Side-chain changes in a nanobody directed against a DUF424 domain-containing protein

The target was a DUF424 domain-containing protein from Halobacteria.

Target sequence: MTDDEGTDAPADAKLLLTERETEEGLLVSVCDADVLGETFEDGELSLSVTEEFYGGDSASTEAVAASLARCDTANLVGEMAVEIAIDEGFVDEANVLDIDGTRHAQLLWM

Starting nanobody, numbered sequentially: QVQLVESGGGLVQAGGSLRLSCAASGFTLTMAFVYWYRQAPGKEREWVAAISGLTGVPRYADSVKGRFTISRDNAKNTVYLQMNSLKPEDTAVYYCNVLEPEVGPEPEEYWGQGTQVTVSA

The predicted pose of the binder on its target:
Amino acid sequence: MTDDEGTDAPADAKLLLTERETEEGLLVSVCDADVLGETFEDGELSLSVTEEFYGGDSASTEAVAASLARCDTANLVGEMAVEIAIDEGFVDEANVLDIDGTRHAQLLWM
Amino acid sequence: QVQLVESGGGLVQAGGSLRLSCAASGFTLTMAFVYWYRQAPGKEREWVAAISGLTGVPRYADSVKGRFTISRDNAKNTVYLQMNSLKPEDTAVYYCNVLEPEVGPEPEEYWGQGTQVTVSA
Repeated sequence: MTDDEGTDAPADAKLLLTERETEEGLLVSVCDADVLGETFEDGELSLSVTEEFYGGDSASTEAVAASLARCDTANLVGEMAVEIAIDEGFVDEANVLDIDGTRHAQLLWM
Repeated sequence: QVQLVESGGGLVQAGGSLRLSCAASGFTLTMAFVYWYRQAPGKEREWVAAISGLTGVPRYADSVKGRFTISRDNAKNTVYLQMNSLKPEDTAVYYCNVLEPEVGPEPEEYWGQGTQVTVSA
């Protein structure tokens, strides 16, 4: 297996992306592929990264950033998903939830 | 099953203040997006404010910036709209709207019954 992103077949996805239309606008969900199907708990908080909600299409970092830039709302779970939003300036790190070894953040652009 | 109950509306003189509450039962608001809308007689419903889940990132319509503050108290499963420096044009029925994103393959949306705010000159 090669780490080269050139002419090789698409790499295995590390990020999953889903876009949904709602009355409130475009809702984007993103998770790291390796947290899909997991449940994270901290006290009374429980975050289940269900395939029903987060089991979207493989996406590049660039595609995720583009969707987040044009969404009205977003849900993000995982180190990579949340870091994209922080690096783009979409999420303040102070507003990121650390839960049971993963990270969760939400965007609201209205 | 699922219920949103707004409260805190009433009659107040211009320049006064009110605090609206939106309390949820049957589901947890902690990770939900919560919106306030209002509808004055003869007008279309308009968005006023919104807050994301957890500790919450607020957003406001230009017409209320600096006067209204949205906040959440997750322990009470309640979102508040503090309305200060009220004007007669703020008179409307105020509605709480919740977008619950993670309840299945499709997000769920809920509306409260509305609470009347009347601001007299």

All structures and binding outcomes described here were computed predictions, and none was measured experimentally.

The first candidate changed leucine 99 to tyrosine in CDR3, and the predicted effect on binding, judged against the parent sequence, was a large reduction. Leu99 had packed against target Thr22 and Glu24, whereas the variant could not be placed reliably on the target. The site may have lacked room for an aromatic ring.

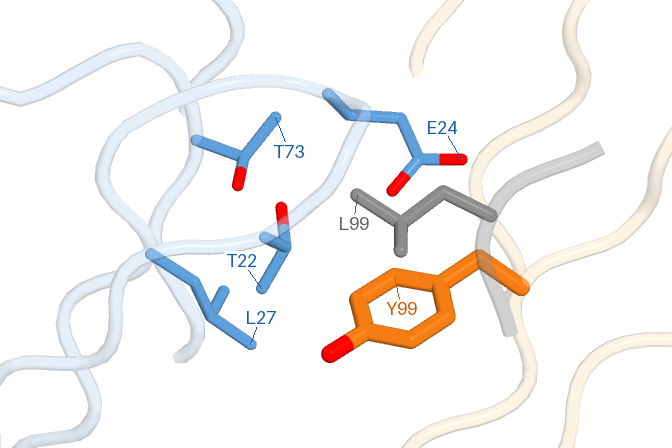
Leucine 99 to tyrosine near target Thr22 and Glu24, with the old side chain gray, the new one orange and target residues blue. Each close-up shows one of several predicted models, with close polar atoms joined by dashes; only those that persist from model to model count as bonds in the text.

Changing glycine 53 to asparagine in CDR2 and glutamate 106 to valine in CDR3 gave a variant predicted to associate far less readily than the parent sequence. Asn53 kept the backbone hydrogen bond to target Gln106. Binder Glu106 had only grazed target Arg20, and valine made no lasting contact. These small differences did not explain so large a loss.

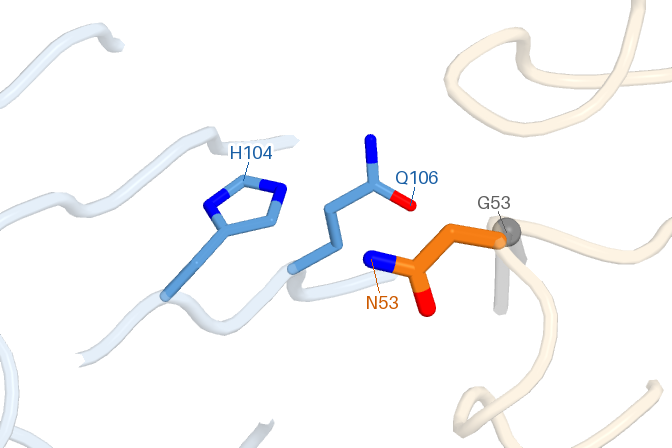
Glycine 53 to asparagine near target His104 and Gln106.

The candidate combining leucine 99 to tyrosine with glutamate 109 to arginine, both in CDR3, was modelled as a severely compromised binder. Glu109 had hydrogen-bonded to the backbone of target Glu23, but lay close to the like charges of Glu23 and Glu24. Arginine might have suited that acidic loop, yet no reliable complex emerged. Since Tyr99 alone had done similar damage, little could be inferred about Arg109.

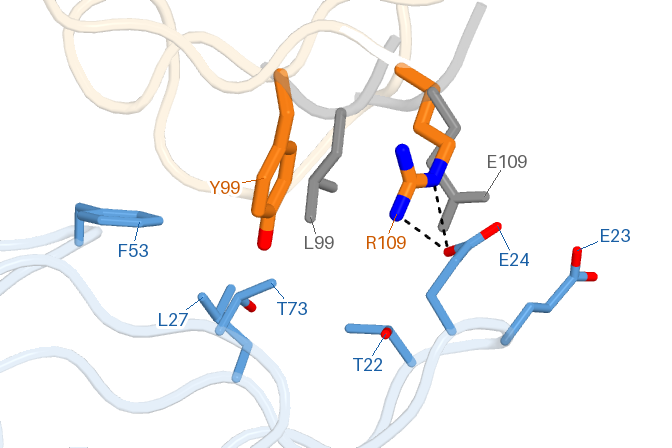
Leucine 99 to tyrosine and glutamate 109 to arginine near target Thr22, Glu23 and Glu24.

With glutamate 106 changed to leucine alone, predicted affinity was diminished relative to the parent sequence. Leucine found no steady partner, and neighbouring Pro105 lost its backbone hydrogen bond to target Arg20. An acidic residue here may have helped hold CDR3 near the arginine, which neither leucine nor valine could do.

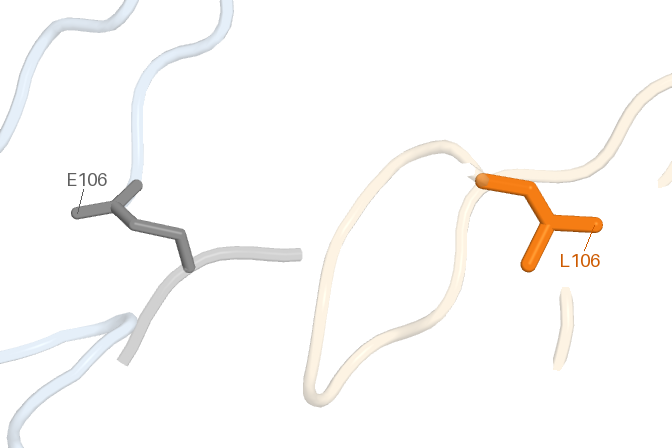
Glutamate 106 to leucine, with the old binder laid onto the new pose and no target residue close enough to draw.

Given serine 52 to valine in CDR2 and glutamate 102 to phenylalanine in CDR3, binding was expected to be greatly diminished. Ser52 had rested against target Gln106, while Glu102 had packed on target Phe53 and Tyr54 and hydrogen-bonded to Tyr54 and Asn75. Both replacements removed polar groups, but without a dependable structure neither could be singled out.

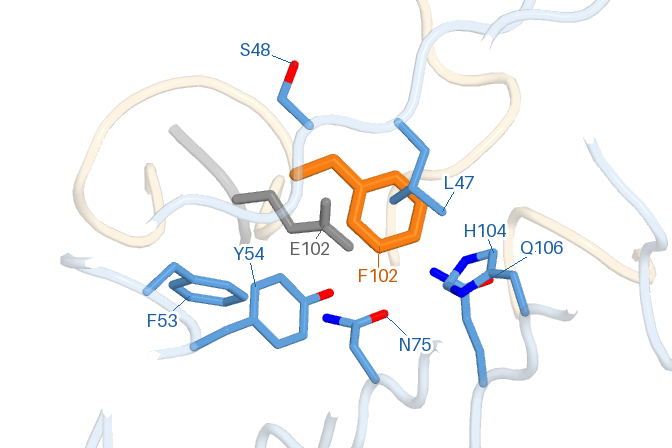
Glutamate 102 to phenylalanine near target Phe53, Tyr54 and Asn75.

The predicted effect of methionine 31 to tyrosine in CDR1 with proline 105 to aspartate in CDR3 was roughly neutral. Met31 had packed on target Leu47 and His104 and made a backbone hydrogen bond to Gln106. Tyr31 instead packed on target Ser46 and bonded to its backbone. Asp105 preserved proline's contacts with target Arg20 and Glu52, while Glu102 exchanged its hydrogen-bond partners for target Thr50. The gains and losses apparently balanced.

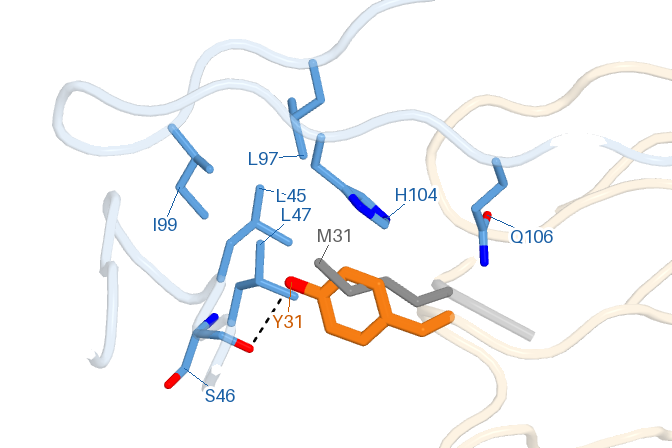
Methionine 31 to tyrosine near target Ser46, Leu47 and His104.

Changing methionine 31 to phenylalanine and glutamate 109 to valine gave a variant predicted to associate more readily, and it became the parent sequence. Phe31 retained methionine's contacts and added packing on target Ser46. Val109 gave up a hydrogen bond but still packed on target Glu23, now without charge repulsion, and Pro107 gained contact with target Thr22. Fuller packing and relief of repulsion were both plausible contributors.

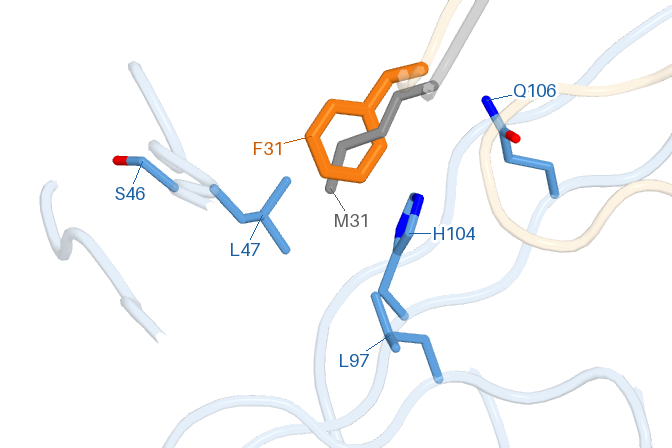
Methionine 31 to phenylalanine near target Ser46, Leu47 and His104.

The candidate changing phenylalanine 33 to tyrosine in CDR1 was modelled as a binder about equivalent to the parent sequence, which was kept. The ring still packed on target Thr73, Gln106 and Leu108, and its hydroxyl allowed hydrogen bonds to Asn75 and the Ala74 backbone. These may only have repaid the cost of removing water from the hydroxyl.

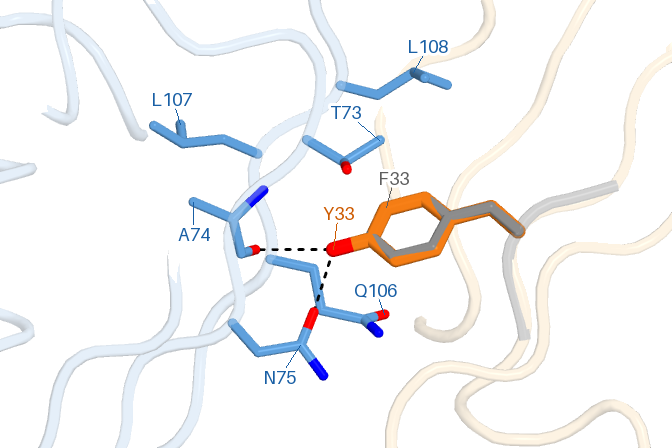
Phenylalanine 33 to tyrosine near target Thr73, Ala74 and Asn75.

With tyrosine 35 changed to glutamine in CDR1 and glutamate 102 to leucine, predicted affinity fell steeply, and no trustworthy arrangement of the complex remained. Tyr35 had spanned target Glu24, Leu108 and Met110, a surface glutamine would probably cover poorly. Leucine could not reproduce the hydrogen bonds of Glu102. Either loss could have been responsible.

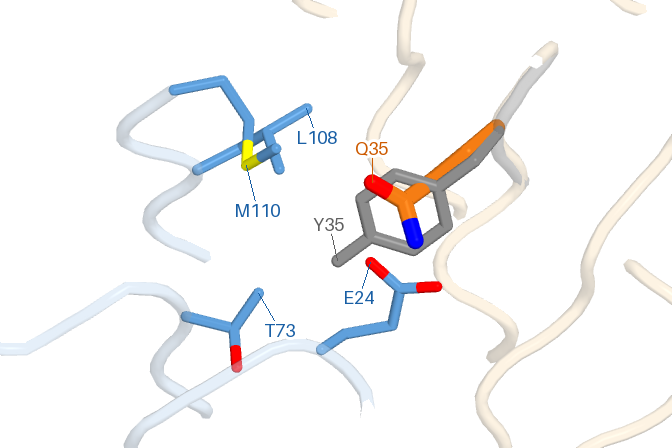
Tyrosine 35 to glutamine, laid onto the earlier design's pose, near target Glu24, Leu108 and Met110.

Given glycine 104 to proline in CDR3, binding was expected to be essentially unaltered, and the change was not kept. Glycine had only brushed target Glu52, and proline made no persistent contact, although Pro101 gained packing on target Leu27. The loop evidently tolerated a stiffer residue here.

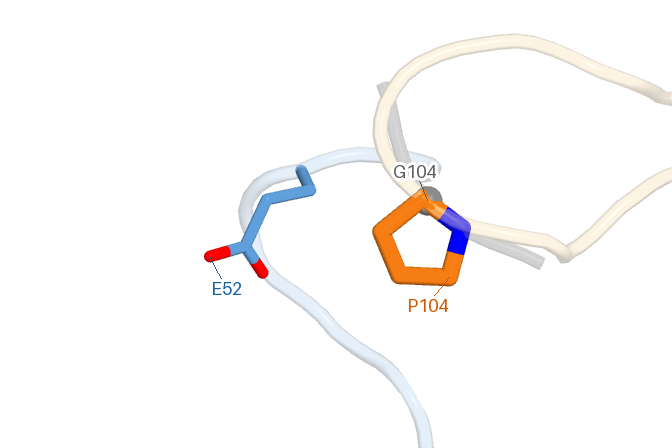
Glycine 104 to proline near target Glu52.

The predicted effect of leucine 99 to threonine with glycine 104 to alanine was a large reduction in binding. Ala104 packed on target Glu52, but the shorter Thr99 lost target Thr22 and scarcely reached Glu24, and Val109 lost contact with target Glu23. Although not isolated here, the threonine change agreed with the tyrosine result in suggesting that position 99 needed leucine's size and shape.

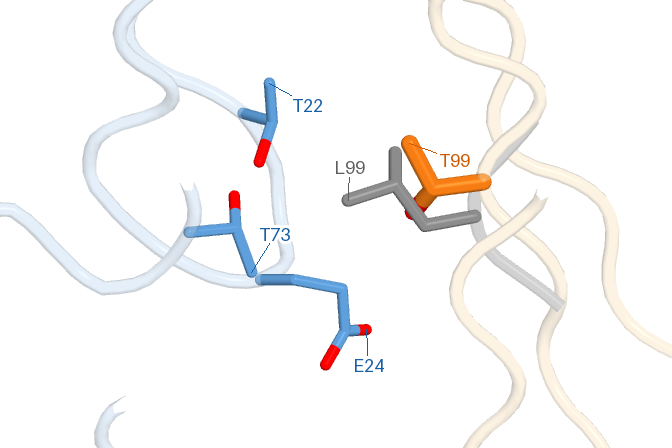
Leucine 99 to threonine near target Thr22 and Glu24.

Changing phenylalanine 33 to tyrosine and glycine 53 to aspartate gave a variant predicted to associate about as readily as the parent sequence, which was again kept. Tyr33 bonded to target Ala74 and Asn75 as before but no longer packed on Leu108. Asp53 added hydrogen bonds to target His104 and Gln106. The extra polar contacts again brought no evident benefit.

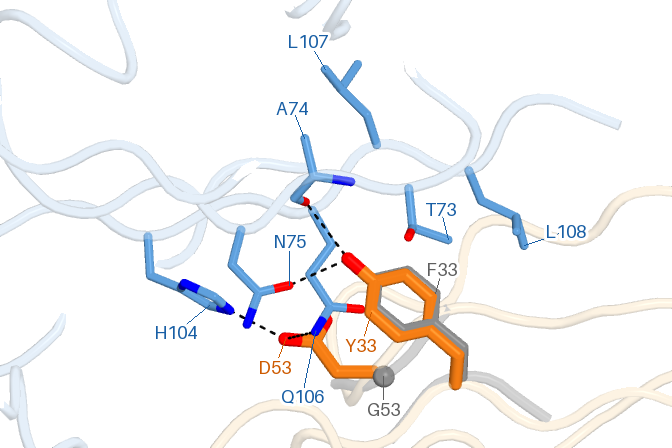
Phenylalanine 33 to tyrosine and glycine 53 to aspartate near target Asn75, His104 and Gln106.

The candidate changing proline 101 to isoleucine in CDR3 was modelled as an improved binder and became the parent sequence. Proline had packed on target Phe53, and isoleucine kept that contact while also reaching Asn75. The branched hydrophobic side chain probably filled the space between the target's helix and strand more completely.

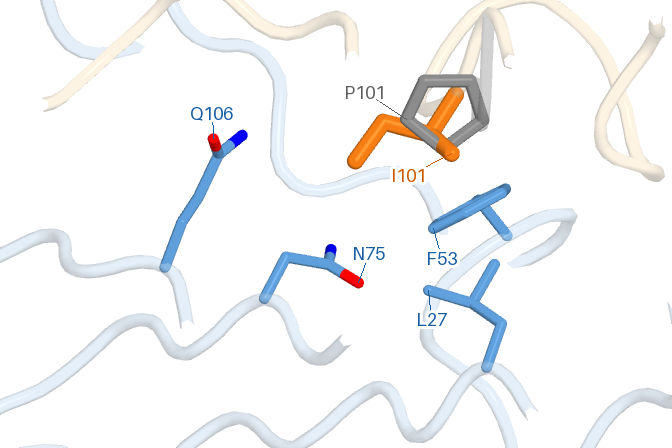
Proline 101 to isoleucine near target Phe53 and Asn75.

With phenylalanine 33 changed to tryptophan, predicted affinity was greatly diminished. The larger ring gained packing on target Ala74 and Asn75 but lost Leu107, and binder Glu102 came away from target Phe53 and Tyr54. The indole may have crowded the neighbouring CDR3 off the helix.

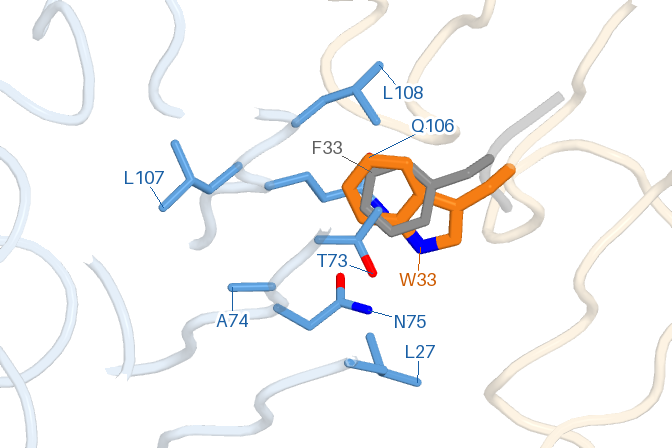
Phenylalanine 33 to tryptophan near target Thr73, Ala74 and Asn75.

Given phenylalanine 31 to threonine and, at the base of CDR3, asparagine 97 to tyrosine, binding was expected to be much weaker. Phe31 had covered target Leu45, Ser46, Leu47 and His104, whereas threonine merely skimmed Gln106. Tyr97 packed on target Glu24, which asparagine had hardly reached, but Leu99 lost that contact, and Ile101 lost target Asn75. Both an underfilled patch and a disturbed CDR3 may have contributed.

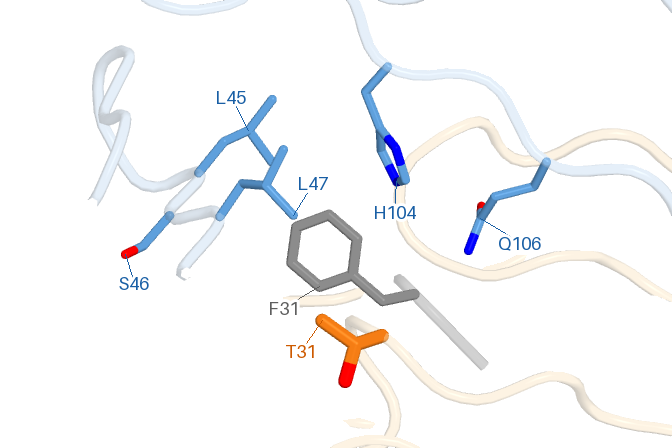
Phenylalanine 31 to threonine near target Leu45, Leu47 and His104.

The predicted effect of alanine 32 to valine in CDR1 with phenylalanine 33 to tryptophan was a large reduction in binding. Residue 32 stayed in marginal contact with target Gln106. Trp33 gained a hydrogen bond to the backbone of target Leu107, but Glu102 again lost its hold on target Phe53. Valine thus did not offset the apparent crowding by tryptophan.

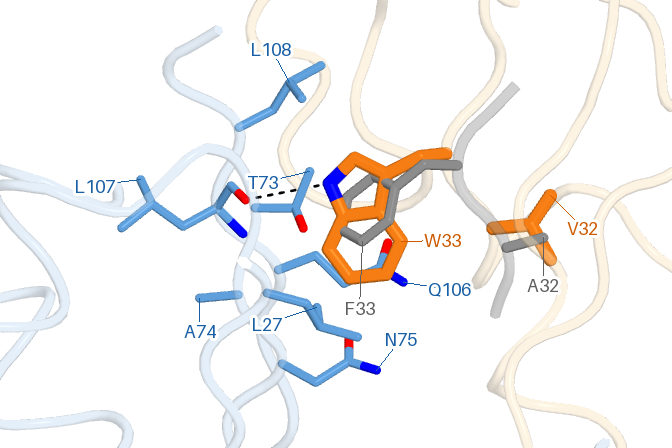
Alanine 32 to valine and phenylalanine 33 to tryptophan near target Gln106, Leu107 and Leu108.

Changing serine 52 to threonine and, in CDR3, glutamate 100 to arginine gave a variant predicted to associate more readily, and it became the parent sequence. Thr52 exchanged serine's hydrogen bond to target Gln106 for packing on Gln106 and Leu108, although Tyr35 lost target Leu108 and Leu54 lost target His104. Neither residue at position 100 touched the target steadily, but a positive charge may have suited this acidic protein at a distance. The two contributions were not separated.

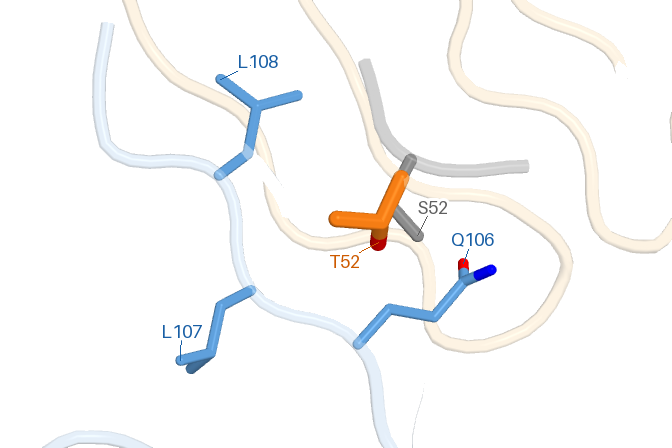
Serine 52 to threonine near target Gln106 and Leu108.

The candidate combining phenylalanine 33 to arginine with glycine 53 to aspartate was modelled as a compromised binder. Arg33 hydrogen-bonded to target Thr73, Ala74 and Asn75 but gave up the ring's packing on Gln106 and Leu108. Asp53 again bonded to target His104 and Gln106, while Leu99 and Ile101 each lost contacts. As aspartate had been tolerated alongside Tyr33, losing the ring was the likelier cause.

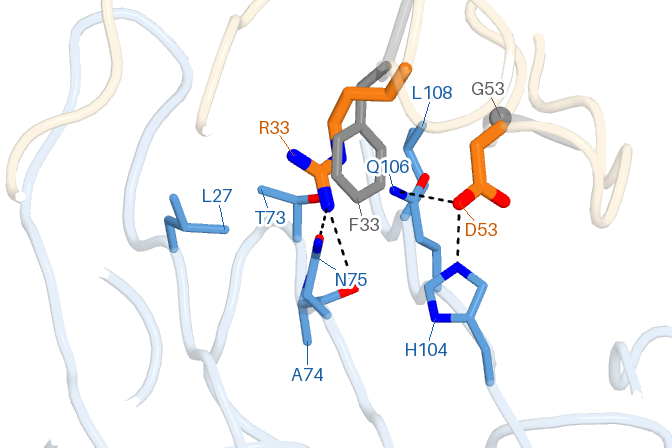
Phenylalanine 33 to arginine and glycine 53 to aspartate near target Thr73, Asn75 and Gln106.

The best design carried Phe31, Thr52, Arg100, Ile101 and Val109. Its interface was modelled with confidence, and it was predicted to bind far better than the starting nanobody.

Final sequence: QVQLVESGGGLVQAGGSLRLSCAASGFTLTFAFVYWYRQAPGKEREWVAAITGLTGVPRYADSVKGRFTISRDNAKNTVYLQMNSLKPEDTAVYYCNVLRIEVGPEPEVYWGQGTQVTVSA

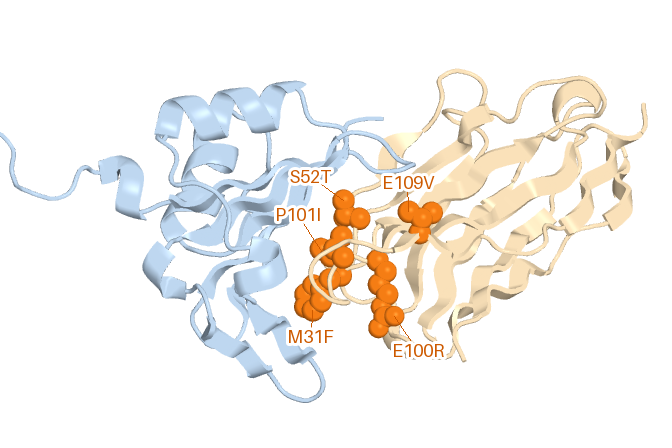
The whole final complex, with the target pale blue, the binder pale orange and side chains differing from the start as orange spheres.

Overall, the predictions favored closely fitted nonpolar packing on this target. In CDR1, they favored a large hydrophobic residue at position 31 against target Leu47 and His104, a six-membered aromatic ring at 33 over target Thr73, Gln106 and Leu108, and retention of Tyr35 against target Glu24 and Met110. In CDR2, the best design placed threonine at 52 beside target Leu108 and kept the backbone hydrogen bond from Gly53 to target Gln106. In CDR3, the predictions favored leucine at 99 against target Thr22 and Glu24, isoleucine at 101 against target Phe53 and Asn75, and glutamate at 106, which formed a salt bridge with target Arg20 in the final complex. Valine at 109, beside the acidic loop, and arginine at 100 were supported only as members of pairs.

The predictions disfavored tyrosine at 99, tryptophan at 33 and leucine at 106. Small polar residues at 31 or 99, arginine at 33 and hydrophobic replacements for Glu102 also appeared in poorer candidates, though always alongside another change. Added hydrogen bonds at positions 33 and 53 gave no predicted advantage.